Researcher: The target is an Sm domain-containing protein from Entamoeba: MSKLSWHATASLLEDVDWPFYVVVTYGHGYQYFSGILRTFDKYGNISLSDCQEHIYFNGFQAHKPLGKVLTVFGDSVAMCGRYDKTKSKNIPEKPFAELEREYKKSVTF

The starting design is an antibody Fv: VH: EVQLVESGGGLIQPGGSLRLSCVVSGFKIEGTPMSWIRQAPGKGLEWVSVILPYNFTSYADSVKGRFTISRDSSQNTLYLQMNSLRAEDTAVYYCARELEFFDAWGQGTLVTVSS VL: DIQMTQSPSPLSASVGDRVTITCQASQDISSYLNWYQQKPGKAPKLLIHDASKLRAGVPSRFSGSGSGTDFTFTISSLQPEDIATYYCQQSKKVQRTFGGGTKVEIK

This is the structural model for those sequences.
């Protein structure tokens, strides 16, 4: 099994201190974060500051500040790249607590 | 009521192309993780592809470069464009919604790749 | 990729029997394992999420347990309508791999 190559992580040098978007999977579907890319290493581990958590559900989006630096293990990253909030501008916004409740209700056991 | 209905399957020769469609109702696909999962006759389930928010996509190695997942949010429809089809692509193709698990599935559409 | 190994396959049992299916992951997946039932000619249906959580409407004779690499699915008293193929599926990694399936048949 190959690790992320240094060439792949070296391309992240251009993205340091820019808005960045990360999709992670920790076994409970997908989680979505945006922030400022601060660090990365050769294993694909990254850190973001000024982070927001995103929820997308049933045609709506919502956002919540995390208030901390987010560190993500490379193995949990499904996708990442430069963040451009205009790519989701046509998705209507809801309050985060409201959309979170609707999502949790839809997956209730 | 959540429903997913696949269509576009059929008989095709190797090297041919097909586009599968999955029309959903009861929810909006915009921003929802949507996947294609296939099952060869008499065999197990194989994950094929997912589309995520911001048009991020991922593919199984067996289909990478040949298949393209996409969606049309205005028609609430998921697509799978299948090119350069091979005999081993013969399967029932399911579309599925993923929240924390694949919680809703269509009934599938059969693709047969045969000379 | 995380490989998922199911056993037994196939499995023959009588109505009323306790049926046990195991699923082994090639690496630690915590509790991030789902169980699906697929009846002949039908799409799969989620029974159990997060190793042990029954979906609403699923009969209580179905149960699941395990964490890490070793997981168990149990039907406490097999009913005729439980004839199906059962699949485990991990959700630790974006490549959502399935086990090979266990076909449950009546003796």
């Amino acid at each position: 099994m190959s690790k992320l190559s240094w060439h792949a992580t070296a391309s992240l040098l251009e993205d340091v201190d820019w808005p960045f978007y990360v999709v992670v999977t920790y076994g409970h579907g997908y989680q979505y974060f945006s922030g400022i890319l601060r660090t990365f290493d050769k294993y694909g581990n990254i850190s973001l500051s000024d982070c927001q958590e995103h929820i997308y559900f049933n045609g709506f989006q919502a956002h919540k500040p995390l208030g901390k630096v987010l560190t993500v293990f490379g193995d949990s990253v499904a996708m990442c790249g430069r963040y451009d909030k205009t790519k989701s501008k046509n998705i209507p916004e809801k309050p985060f607590a409201e959309l979170e409740r609707e999502y949790k209700k839809s997956v209730t056991f | 009521e959540v429903q997913l209905v696949e269509s576009g399957g059929g008989l095709i020769q190797p090297g041919g192309s097909l586009r599968l469609s999955c029309v959903v109702s009861g929810f909006k696909i915009e921003g929802t993780p949507m996947s294609w999962i296939r099952q060869a006759p008499g065999k197990g389930l194989e994950w094929v592809s997912v589309i995520l928010p911001y048009n991020f996509t991922s593919y199984a190695d067996s289909v990478k470069g040949r298949f393209t997942i996409s969606r049309d949010s205005s028609q609430n429809t998921l697509y799978l464009q299948m090119n350069s089809l091979r005999a081993e692509d013969t399967a029932v193709y399911y579309c599925a919604r993923e929240l924390e698990f694949f919680d809703a599935w269509g009934q599938g559409t059969l693709v047969t790749v045969s000379s | 990729d995380i490989q998922m190994t199911q056993s037994p396959s196939p499995l023959s049992a009588s109505v009323g029997d306790r049926v046990t299916i195991t699923c082994q992951a090639s690496q630690d997946i915590s509790s991030y394992l789902n169980w699906y039932q697929q009846k002949p000619g039908k799409a799969p249906k989620l029974l159990i999420h997060d190793a042990s959580k029954l979906r609403a409407g699923v009969p209580s004779r179905f149960s699941g347990s395990g964490s890490g690499t070793d997981f168990t699915f149990t039907i406490s008293s097999l009913q005729p309508e439980d004839i199906a193929t059962y699949y485990c599926q991990q959700s630790k990694k974006v490549q959502r791999t399935f086990g090979g399936g266990t076909k449950v048949e009546i003796k």

How does it sit on the target?

Modeller: All the structures and outcomes here come from computation, not measurement. HC and LC mark the antibody's heavy and light chains, and numbering is sequential along each chain.

In CDR-H2, HC L52, P53, Y54 and F56 cover a largely hydrophobic surface that includes target Y21, V23, Y30, Y32, Y56 and M79. CDR-H1 reaches target N58, G59 and I91, while CDR-H3 meets target F57, Y103, V107 and F109. The light chain lies along the target's T25 to Y30 loop and also touches F109.

Researcher: What does LC R55M, in CDR-L2, do?

Modeller: It is predicted to be harmless, with no gain. Arginine rests against target F109, whereas methionine finds no steady partner, and LC K93 gains a hydrogen bond to the target D75 backbone. The arginine contact seems dispensable, but only improvements enter the parent sequence, the best design so far, so R55 stays.

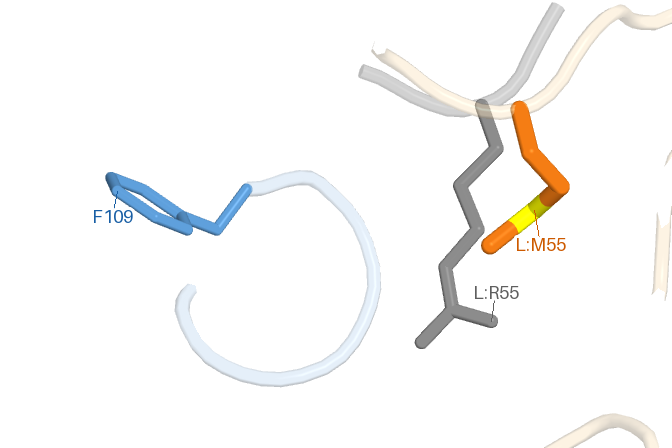
LC R55M beside target F109, with the old side chain gray, the new one orange and the target blue. In every panel, a dashed line is a polar contact in that particular model; the discussion ignores those that don't recur across predictions.

Researcher: What about HC G31D and T32P with LC Y32A and S91H?

Modeller: That variant is expected to be a weaker binder. HC D31 adds hydrogen bonds to the backbone of target N58 and G59, but HC P32 has no steady contact. LC A32 gives up the tyrosine's hold on target Y26 through H28, and LC H91 loses the bond to target G27. Those losses may outweigh the new bonds.

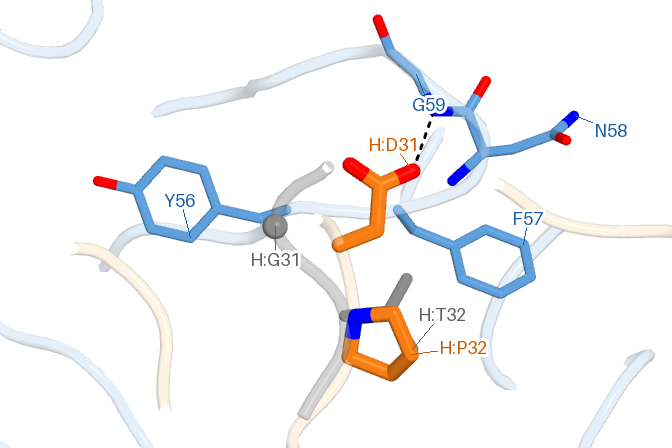
HC G31D and T32P near target Y56, F57, N58 and G59.

Researcher: And HC F27Y, V50N, L52S and Y54K?

Modeller: They are predicted to diminish binding sharply. No reliable pose emerges, so the new contacts are unknown. HC L52 lay against target Y30 and M79, and HC Y54 against target Y21 and Y83. Making CDR-H2 so polar plausibly spoils that hydrophobic match.

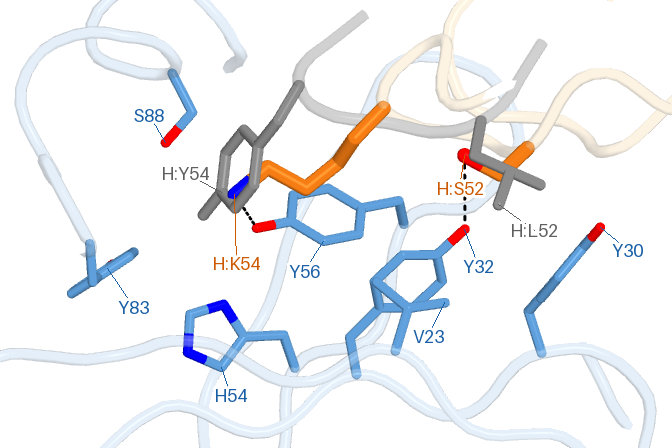
HC Y54K and L52S with target residues including Y30, Y56 and Y83.

Researcher: How do HC L52I and Y54E fare with LC Y32R and S91E?

Modeller: Predicted binding is about unchanged, so the parent sequence stays. HC I52 keeps leucine's partners and adds target V23, while HC E54 hydrogen-bonds to target Y56 and S88. LC R32 bonds to the backbone of target T25 and G27, perhaps offsetting the bond lost at LC 91.

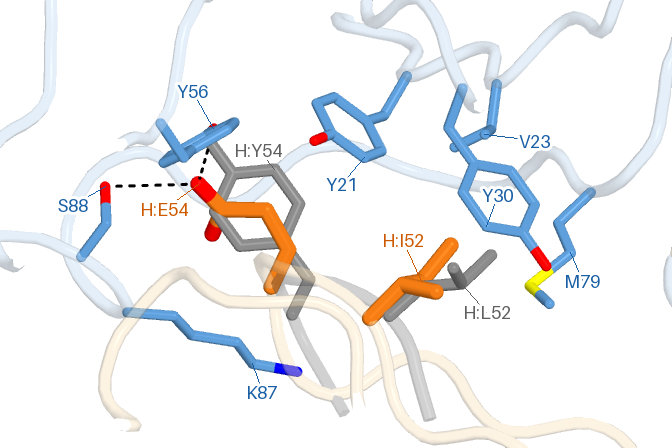
HC Y54E and L52I with target V23, Y30, Y56, M79 and S88.

Researcher: Suppose we combine HC P53S, Y54K and L99E with LC S91D.

Modeller: By the model, that design is far less likely to bind, and it cannot be placed with confidence. HC L99 sat among target F57, Y103 and V107, where burying a glutamate could be costly. With three new charges arriving together, no single edit can be blamed.

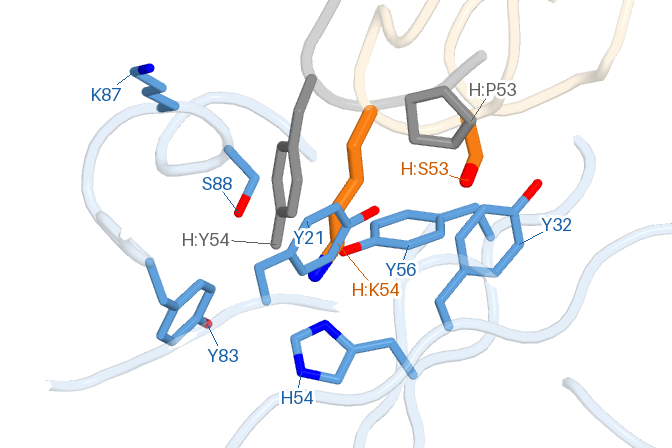
HC Y54K and P53S laid onto the earlier pose, near target Y21, Y32 and Y56.

Researcher: What happens with HC L52F and F101I?

Modeller: The pair is predicted to be harmful. HC F52 reaches target V23 as well as Y30 and M79, and HC I101 still touches target F109. However, HC F56 loses target V23, LC R96 loses packing against target Y30, and HC E100 loses target Y103. The larger ring may crowd its neighbours.

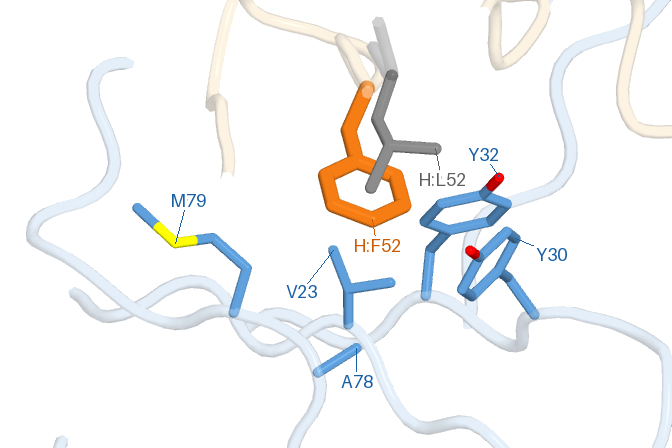
HC L52F among target V23, Y30, Y32, A78 and M79.

Researcher: And HC F27L, F56Y, E98W and L99Y?

Modeller: A much weaker binder is expected. HC Y56 gains a bond to the target R82 backbone and HC W98 leans on target Y30, but the pose shifts. HC Y99 lacks leucine's contact with target F57 and its backbone bond to Y103, and HC L52 leaves target Y30. Two bulky rings may be more than CDR-H3 can fit.

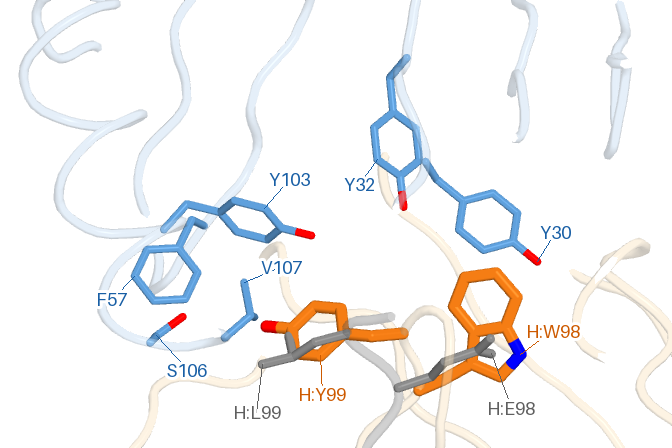
HC L99Y and E98W near target Y30, F57 and Y103, with the old binder laid onto the new pose.

Researcher: What about HC L52K with LC S91Y?

Modeller: Together they are predicted to be very harmful, leaving no dependable pose. Lysine would bring a charge beside target Y30 and M79, and tyrosine replaces a small serine bonded to the target G27 backbone. Either could be responsible.

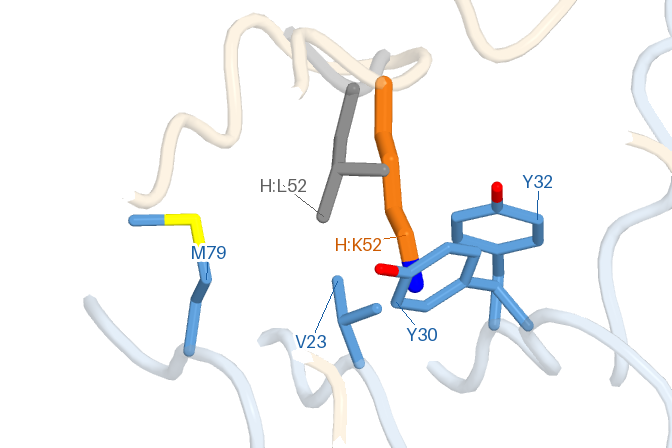
HC L52K laid onto the earlier pose, by target V23, Y30, Y32 and M79.

Researcher: How does LC K92H, in CDR-L3, compare?

Modeller: It is about as likely to bind as the parent sequence, by the model. Lysine only grazes target T25, while histidine hydrogen-bonds to target D75. The new bond may merely replace bonds to water, and the edit is not kept.

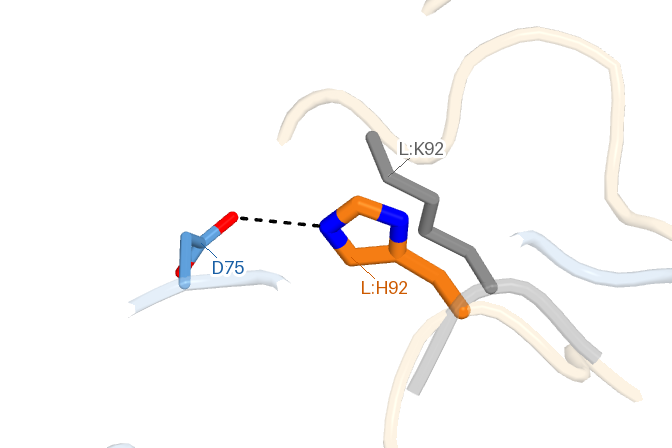
LC K92H beside target D75.

Researcher: And HC T32S, in CDR-H1?

Modeller: It is predicted to leave binding much as it is. Threonine just brushes target N58 and serine has no lasting contact, so the missing methyl group seems to matter little here. Threonine stays.

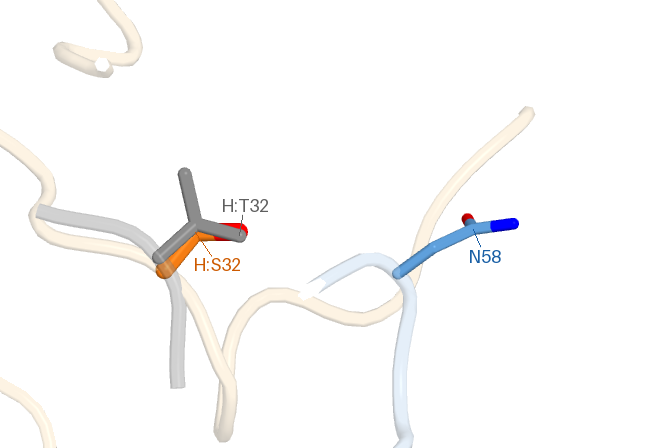
HC T32S beside target N58.

Researcher: What does HC E30L do in the same loop?

Modeller: It is predicted to boost binding, and it joins the parent sequence. Both side chains lie against target I91, but leucine offers a nonpolar partner where glutamate brought a charge, which probably explains the gain. Farther away, LC K93 picks up a bond to the target D75 backbone.

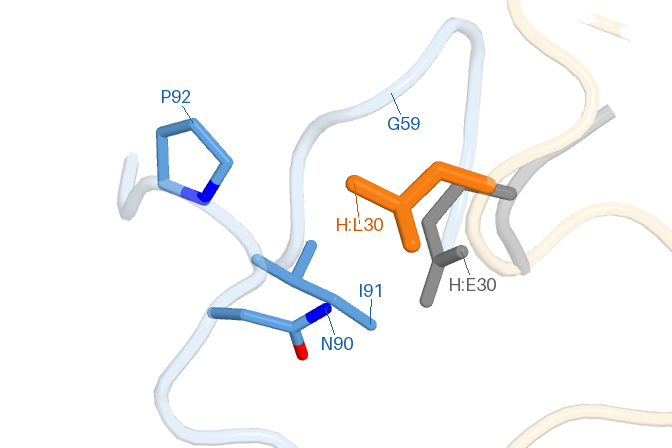
HC E30L near target G59, N90, I91 and P92.

Researcher: What about HC L52K alone?

Modeller: It is predicted to diminish binding severely. Leucine's packing against target Y30 and M79 gives way to no credible pose. This trial isolates the lysine, suggesting that the patch cannot accommodate its charge and that it could account for the earlier result with LC S91Y.

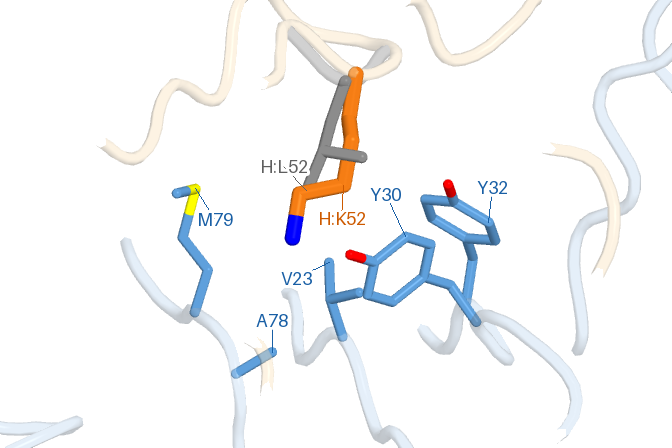
HC L52K with target V23, Y30, Y32, A78 and M79.

Researcher: And HC K28N with LC K92R?

Modeller: These are predicted to be harmless, without improving on the parent sequence. HC N28 keeps lysine's contacts with target N58 and G59, including a backbone bond that needs no particular side chain. LC K92, which now forms a salt bridge with target D75, becomes an arginine that rests against D75 and bonds to its backbone, apparently an even trade.

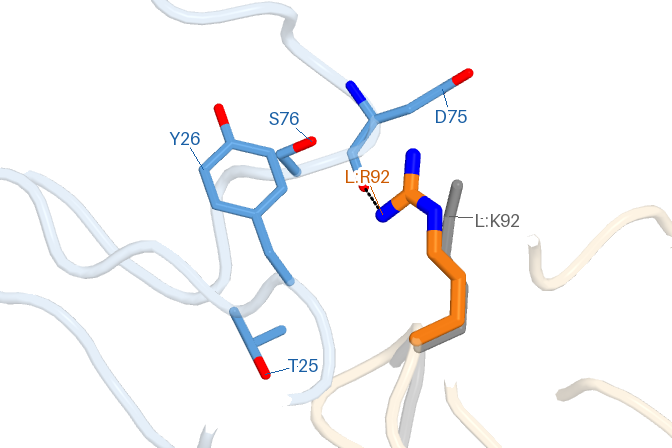
LC K92R near target T25, Y26, D75 and S76.

Researcher: How do HC L52I and P53G fare?

Modeller: This is expected to be a stronger binder, and both edits carry forward. Isoleucine keeps target Y30 and M79 and adds Y32. Glycine gives up proline's packing on target Y32 and Y56 but makes a backbone hydrogen bond to Y32, perhaps because it is flexible and has the amide hydrogen that proline lacks. HC T32 also engages target F57 and N58, while HC Y54 leaves target Y21 and Y83. The credit belongs to the pair.

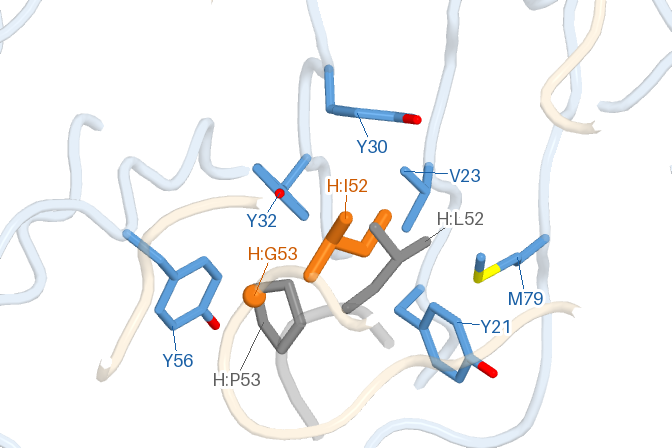
HC L52I and P53G with target Y30, Y32, Y56 and M79.

Researcher: What about HC F27Y, L30Y and T57I with the framework edit LC H49K?

Modeller: The model makes this variant much less likely to bind. The edited positions keep most of their contacts, and HC Y30 adds target Y56. Yet HC T32 loses target F57 and N58, and HC G53 loses its bond to target Y32. Extra bulk may displace these loops, though the contacts do not fully explain so large a drop.

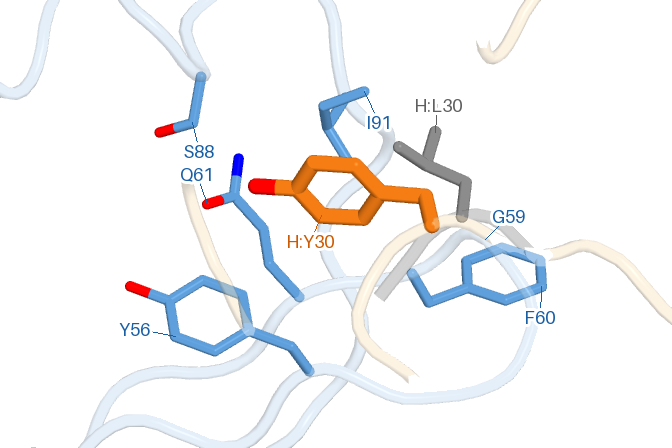
HC L30Y near target Y56, G59 and I91.

Researcher: And HC S58D with LC V94Y?

Modeller: They are predicted to diminish binding. HC 58 scarcely reaches target M79 in either form. LC Y94 keeps target A78 and trades M1 for T25 and Y30, while LC R96 loses its hydrogen bond to target Y30. The tyrosine may intrude on that bond, or the aspartate may sit poorly near methionine.

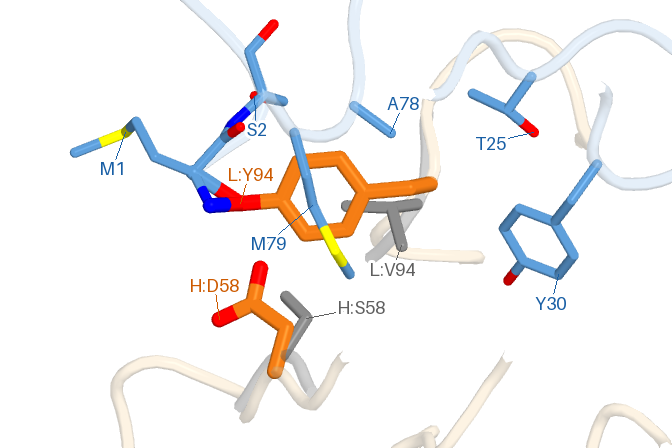
LC V94Y and HC S58D near target T25, Y30, A78 and M79.

Researcher: What comes of HC F27Y, E98D and E100L with LC S91V?

Modeller: The result is expected to be a weaker binder. HC Y27 stays peripheral and HC D98 retains the bond to target Y30. HC L100 moves from target H28 and V107 to T25, G29 and Y30, and HC L99 loses target F57 and Y103. LC V91 loses the bond to target G27. Disturbed CDR-H3 packing is one plausible cause.

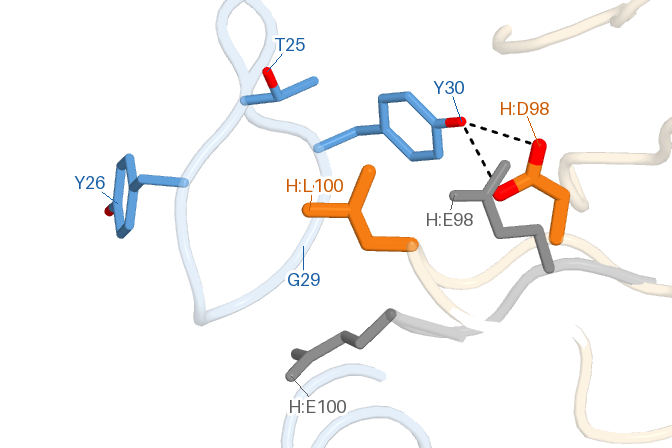
HC E100L and E98D near target T25, Y26, G29 and Y30, with the old binder laid onto the new pose.

Researcher: And HC K28N, Y54P and F101V with LC K92R?

Modeller: The set is predicted to be helpful and enters the parent sequence. HC P54 keeps target Y56 and S88 but drops K87, while HC N28 and V101 retain their predecessors' partners. LC R92 keeps the salt bridge to target D75, bonds to its backbone and touches target Y26. Since HC K28N and LC K92R were neutral together earlier, the smaller residues at HC 54 and 101 may contribute, but the parent sequence has changed since then.

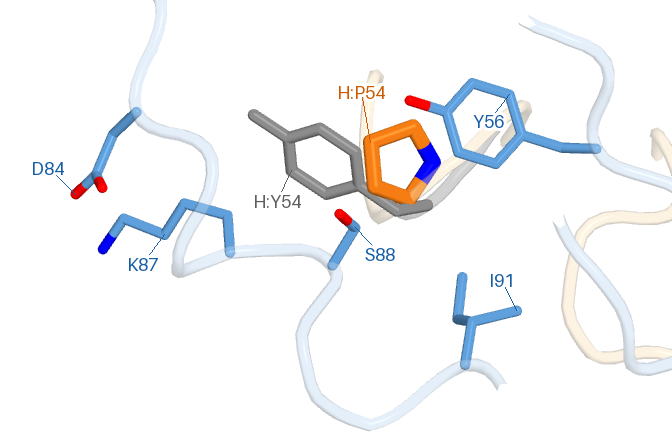
HC Y54P near target Y56, D84, K87, S88 and I91.

Researcher: Which design is best overall?

Modeller: The one from that trial: VH: EVQLVESGGGLIQPGGSLRLSCVVSGFNILGTPMSWIRQAPGKGLEWVSVIIGPNFTSYADSVKGRFTISRDSSQNTLYLQMNSLRAEDTAVYYCARELEVFDAWGQGTLVTVSS VL: DIQMTQSPSPLSASVGDRVTITCQASQDISSYLNWYQQKPGKAPKLLIHDASKLRAGVPSRFSGSGSGTDFTFTISSLQPEDIATYYCQQSRKVQRTFGGGTKVEIK

It carries HC K28N, E30L, L52I, P53G, Y54P and F101V, plus LC K92R. It is expected to be a far stronger binder than the starting design, and its interface is predicted with confidence.

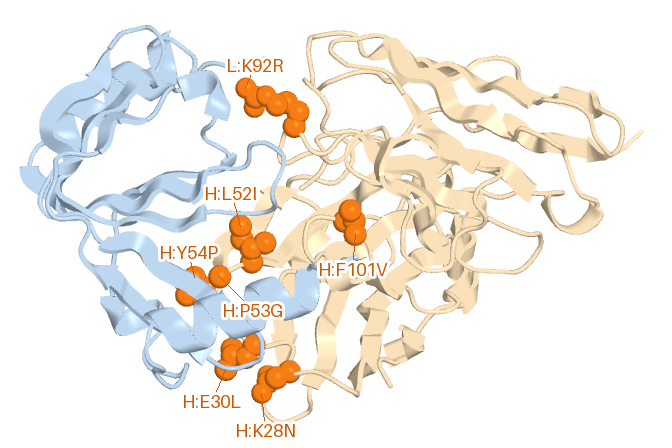
The final complex, with the target pale blue, the binder pale orange and side chains that differ from the start as orange spheres.

Researcher: So what does this target want from a binder?

Modeller: The predictions favor medium-sized hydrophobic side chains at three places: leucine at HC 30 against target I91, isoleucine at HC 52 against target Y30, Y32 and M79, and leucine at HC 99 against target F57 and Y103. HC F56 adds aromatic packing on target Y21, V23 and M79. Glycine at HC 53, proline at HC 54 and valine at HC 101 are favored too, though each only as part of a combination.

Around that packing, the best prediction has polar partners: HC E98 and LC R96 bond to target Y30, CDR-H1 bonds to target N58 and G59, and positive charges at LC 92 and 93 meet target D75. LC Y32 covers target Y26 through H28.

The clearest thing to avoid is lysine at HC 52. With less certainty, because the edits came in groups, the predictions also disfavor serine or phenylalanine there, lysine at HC 54, glutamate or tyrosine at HC 99, large rings at HC 30 or 98, and trimming LC Y32 to alanine.